# Fitting a minibinder to a Streptomyces protease inhibitor

The surface covered in this design run is a set of neighbouring strands and their adjoining loops on a subtilase-type protease inhibitor from Streptomyces. A 69-residue minibinder lies across it with two helices and the loop that joins them.

Target sequence: MVFTVAHGSGAPTDTVMRASTLSCSYTAEGTHPAPRAACDALNATDGELDRLLATPNASRACPKHFAPVTVTADGVLHGRRVAWKHTFSNACMMSATLNGNPVYAF

Starting binder: MSKEEEEKELALYLEVLRELIERKVENLKKSKFSKEEREQQINIIIELINHFIKYFDLYIEAVEKRKKQ

In silico complex, binder last:
Amino acid sequence: MVFTVAHGSGAPTDTVMRASTLSCSYTAEGTHPAPRAACDALNATDGELDRLLATPNASRACPKHFAPVTVTADGVLHGRRVAWKHTFSNACMMSATLNGNPVYAF
Amino acid sequence: MSKEEEEKELALYLEVLRELIERKVENLKKSKFSKEEREQQINIIIELINHFIKYFDLYIEAVEKRKKQ
Repeated sequence: MVFTVAHGSGAPTDTVMRASTLSCSYTAEGTHPAPRAACDALNATDGELDRLLATPNASRACPKHFAPVTVTADGVLHGRRVAWKHTFSNACMMSATLNGNPVYAF
Repeated sequence: MSKEEEEKELALYLEVLRELIERKVENLKKSKFSKEEREQQINIIIELINHFIKYFDLYIEAVEKRKKQ
């Protein structure tokens, strides 16, 4: 799996701020700083990557300004190709919605 | 997972990585980046290429094991 965090609304020309590689076969490895935790969180989605967004910090107040950030996931999960992305209205909303999810904690 | 399934998954992932690398290289050519942004994009591309090489080695190993059966 390859994960990116980029400025913008998911355009191909968006500037990628950071990226991580993650391998969850037999051993958890890659450039991800916490590959085991990321693999466990990824596997808990059961291939439904929208589940990464399922436990937001509902008590976090965020400004409403529009400075979009997009996260992406590309690779193979359970023998199937994955091309997933999600756009947050700003970085505060990303932090609140992902709520420390290890997959994007890089 | 069977050996054939593992080989197919490795091949599929290599195709995903090839497409990502090509897309990132094309974006680097088309987009106006600052010097710092360009260096960051180049480093990301290098990281993807190293990841591709690792999985290519695994794929070749899987193919060779299958042929020796």

All structures and changes in binding described here come from computation, and none from measurement. Each mutant is made from the baseline, the best design so far, and compared with it.

## Mutant 1

Binder L20, in the first helix, rests against target V2 and D74, while loop residue S31 grazes target T13. What follows from L20->R with S31->L?

The mutant ranks far lower, and the model finds no reliable way to dock it. A long, charged arginine may suit V2 poorly even with the acidic D74 nearby, though the loop mutation could also contribute.

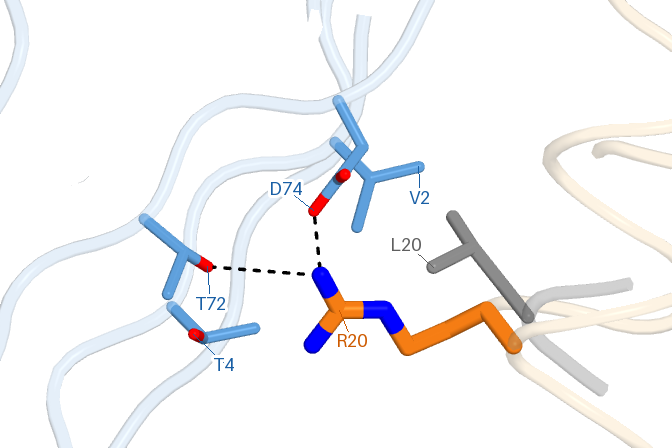
L20->R near target V2 and D74, with the old side chain in gray, the new one in orange and target residues in blue. Throughout, dashed lines are the polar contacts of just the one model drawn; only those that persist from model to model count as bonds in the text.

## Mutant 2

How does the binder respond to V16->Y and I44->L? Its V16 sits against target D74, G75 and R81, and its I44, in the second helix, against target V16 and A19.

The predicted loss is large, and the binder's placement becomes uncertain. Tyrosine may be too bulky for a spot where valine lies close to the target strand, but the altered branching at position 44 cannot be excluded.

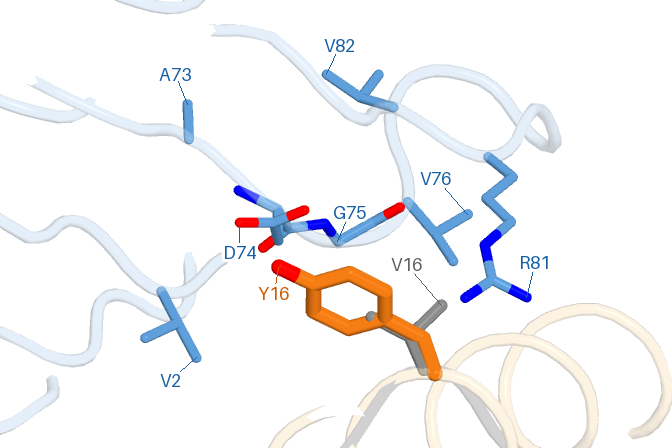
V16->Y, laid onto the baseline's pose, near target D74, G75 and R81.

## Mutant 3

Binder L12 lies against target V76 and R81. What does L12->D do?

By the model, this mutant is much less likely to bind, and no dependable pose emerges. Aspartate could in principle pair with R81, but the result suggests that nonpolar contact matters more here.

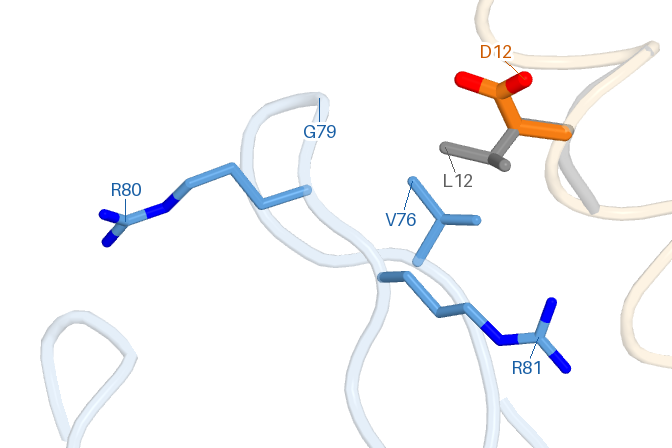
L12->D, laid onto the baseline's pose, near target V76 and R81.

## Mutant 4

Binder N27 hydrogen-bonds to the backbone of target P12, and binder Q40 both touches target M17 and bonds to its backbone. Where do N27->V and Q40->R leave the design?

It ranks about the same, so the baseline stays. V27 rests on target P12 and T13, and R40 still touches M17, but both hydrogen bonds disappear, as does binder F33's contact with target T15. The new packing may offset these losses.

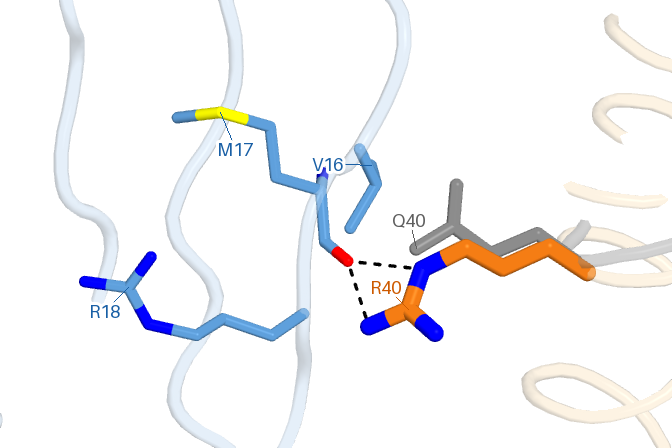
Q40->R beside target V16, M17 and R18.

## Mutant 5

What happens with E6->F and Y13->W? Binder E6 has no consistent partner, whereas Y13 lies against target M1, G75 and V76 and hydrogen-bonds to the M1 backbone.

The ranking drops steeply, with no trustworthy pose to inspect. Tryptophan may overcrowd the space tyrosine occupies, although its effect is not separated from that of F6.

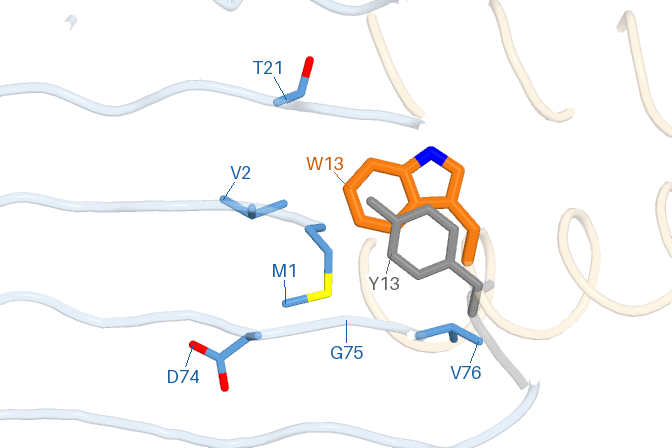
Y13->W near target M1, G75 and V76.

## Mutant 6

In the second helix, binder E47 touches target T31 and hydrogen-bonds to it. How does E47->M compare?

It brings a large predicted gain and becomes the baseline. M47 gives up the hydrogen bond but lies across target A19, S20, T21 and T31. A flexible, nonpolar chain probably covers these small residues better than a carboxylate, which is costly to pull out of water. Elsewhere, binder R23 now sits near the similarly charged target R81.

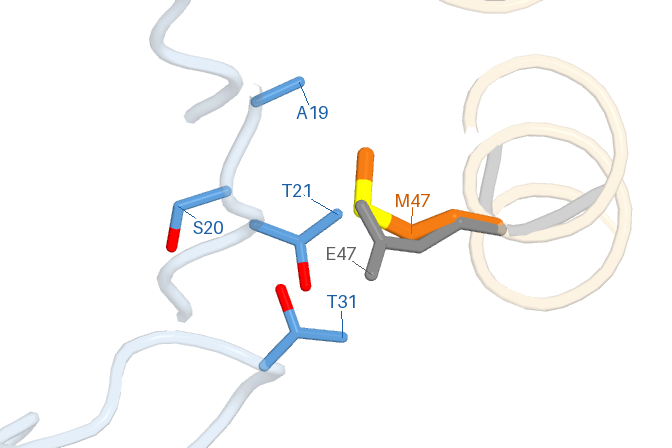
E47->M against target A19, S20, T21 and T31.

## Mutant 7

Binder F33, in the loop, leans on target T15, and binder Y55 hydrogen-bonds to target S23. What is the effect of F33->W with Y55->A?

This mutant ranks lower. W33 keeps the T15 contact, but A55 has no steady partner, and the salt bridge from binder K54 to target E29 is lost. That points to a loosened end of the second helix, without clearing the tryptophan.

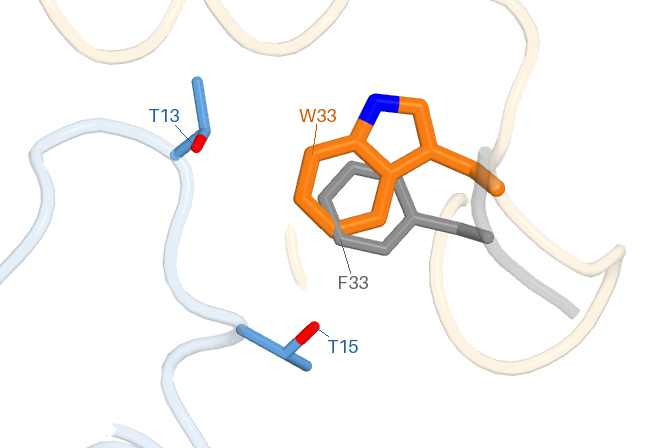
F33->W beside target T13 and T15.

## Mutant 8

With M47 in place, binder L12 still contacts target V76 and R81. How does L12->D fare on this baseline?

It gives a plain predicted loss. D12 only brushes V76 and forms no salt bridge with R81. Binder Y13 also loses V76, and binder R23 is no longer close to R81. M47 may help preserve a pose this time, but the short acid again appears a poor substitute for leucine.

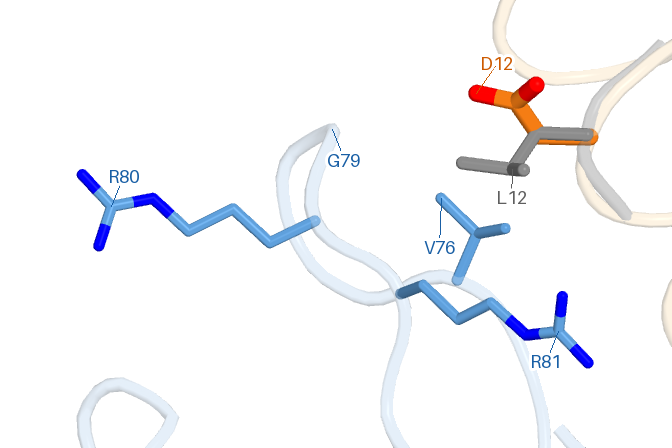
L12->D near target V76 and R81.

## Mutant 9

Binder Y13 contacts target M1, G75 and V76, and binder R23 lies near target R81. What comes of Y13->M and R23->L?

The pair ranks higher, and both mutations are carried forward. M13 retains G75 and V76 while letting go of M1, and L23 settles on target P12. Trading likely charge repulsion for nonpolar contact is a plausible benefit, though neither mutation is tested alone.

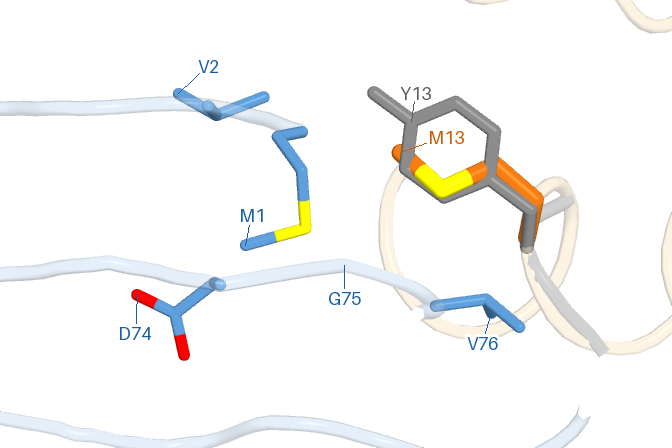
Y13->M near target M1, G75 and V76.

## Mutant 10

Binder L23 rests on target P12, and binder E37 on target T15. How do L23->Y and E37->F change the prediction?

The model rates binding as far less likely. Both rings keep their predecessors' partners, so the contacts do not explain the drop.

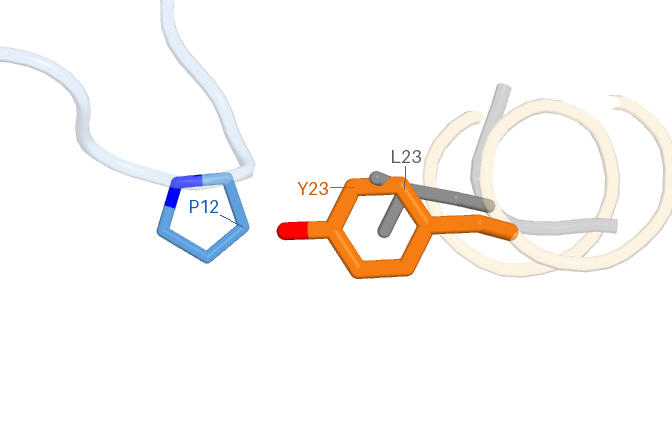
L23->Y beside target P12.

## Mutant 11

What about L12->I with F33->L, given that binder L12 touches target V76 and R81 and binder F33 touches target T15?

The ranking is essentially unchanged, and neither mutation is kept. I12 preserves both partners, as suits a similar nonpolar side chain. L33 loses steady contact with T15, which suggests that this contact contributes little.

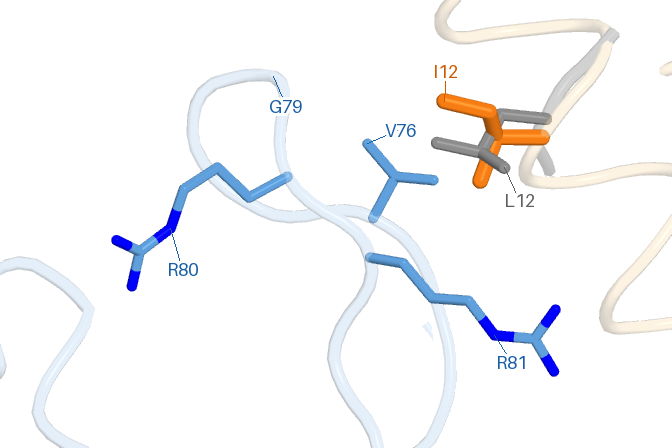
L12->I against target V76 and R81.

## Mutant 12

Binder L23 contacts target P12, and binder L48 contacts target V2. How does the design take L23->F and L48->Q?

A large predicted loss results. Both positions keep their partners, while binder E6 gains a hydrogen bond to target Y26 and binder N27 gains packing on P12. However, binder L12 loses target R81 and binder V16 loses target D74, hinting that the first helix shifts. A polar amide against V2 could be responsible, as could the ring at 23.

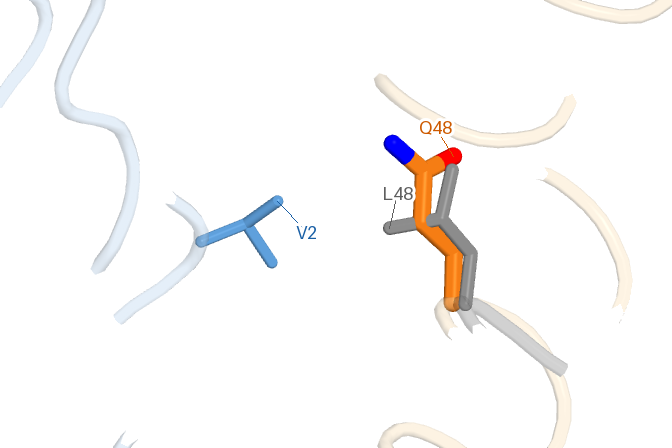
L48->Q beside target V2.

## Mutant 13

Binder L12 sits on target V76 and R81, and binder S31 just reaches target T13. What do L12->M and S31->A bring?

There is no clear predicted change, and the baseline stands. M12 adds target R80 to its partners, A31 still only skims T13, and binder L23 loses P12. Position 12 seems to accept several nonpolar shapes.

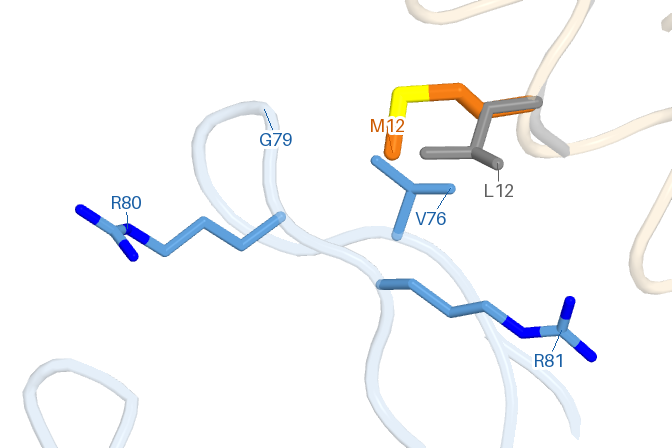
L12->M near target V76, R80 and R81.

## Mutant 14

Binder L20 still lies against target V2 and D74. Where does L20->D rank?

It falls far below the baseline and cannot be docked with confidence. Aspartate likely sacrifices nonpolar contact with V2 while repelling D74. With the earlier arginine mutant, this suggests that neither charge suits the position.

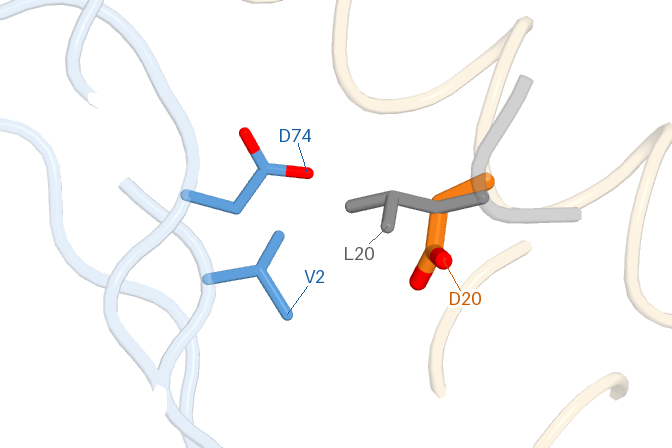
L20->D near target V2 and D74.

## Mutant 15

What does the model make of V16->P, where the binder's valine meets target D74, G75 and R81?

It predicts a large loss and settles on no reliable pose. Proline lacks the backbone NH needed for helical hydrogen bonding, so it probably distorts the first helix in the middle of its contact surface.

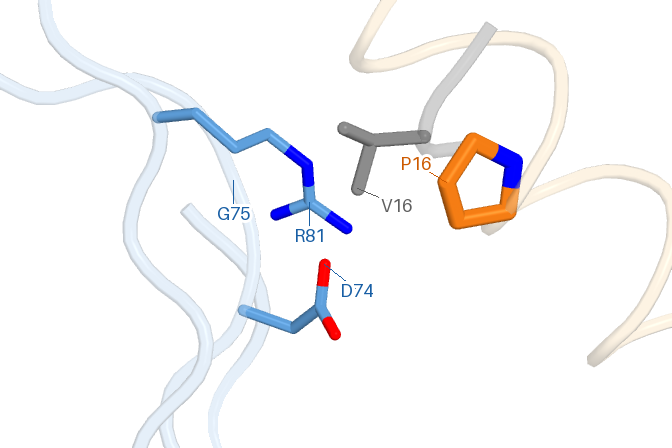
V16->P near target D74, G75 and R81.

## Mutant 16

Binder S31 makes only glancing contact with target T13, and binder H51 rests on target T21. How do S31->K and H51->E compare with the baseline?

The mutant ranks higher, and both mutations are kept. K31 lies along target T13 and hydrogen-bonds to its backbone and to target T15, while E51 retains T21. Lysine's reach may tie the two loops together, but the gain belongs to the pair.

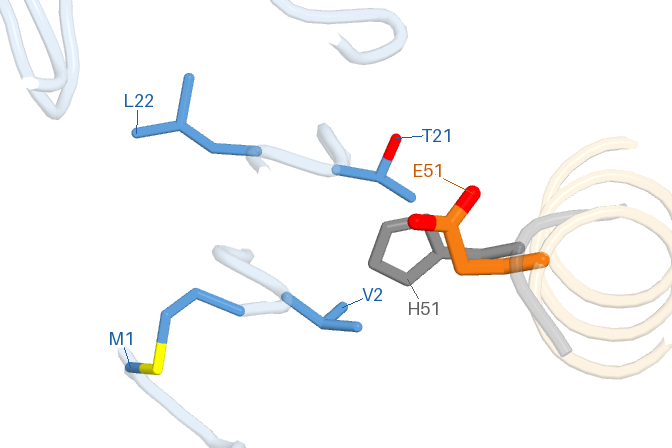
H51->E near target V2 and T21.

## What this target wants

Mutant 16 is the best design overall, combining Y13->M, R23->L, S31->K, E47->M and H51->E. It ranks far higher than the start, and its interface is predicted with confidence.

Final binder: MSKEEEEKELALMLEVLRELIELKVENLKKKKFSKEEREQQINIIIMLINEFIKYFDLYIEAVEKRKKQ

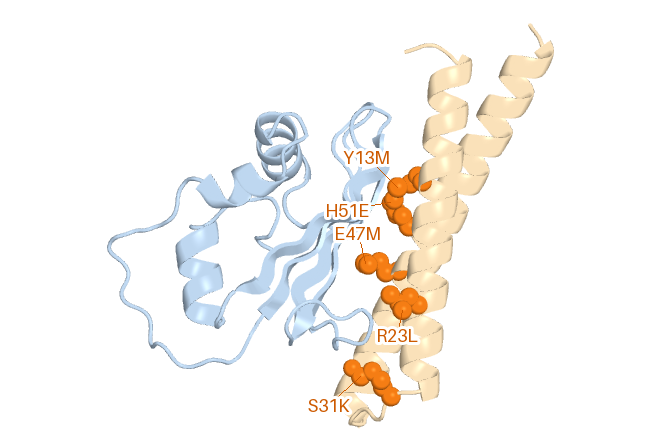
The final complex, with the target in pale blue, the binder in pale orange and side chains that differ from the start as orange spheres.

The predictions favor a nonpolar face on the binder's first helix. Leucine, isoleucine or methionine at 12 covers target V76 and R81, M13 and V16 lie along the strand around target G75, L20 meets target V2, and L23 meets target P12. On the second helix, methionine at 47, spanning target A19 to T21 and T31, is the only isolated mutation with a predicted gain. Binder I44 and L48 complete that face against target V16, A19 and V2.

Around this core, the favored design has polar contacts: salt bridges from binder E19 to target R81 and binder K54 to target E29, and hydrogen bonds from binder E9, N27, K31, Q40 and Q41 to the target backbone.

The predictions argue most directly against aspartate at binder positions 12 and 20 and proline at 16. Evidence from paired mutations also counsels caution with arginine at 20, tryptophan at 13, aromatic rings at 16 or 23, glutamine at 48 and alanine at 55.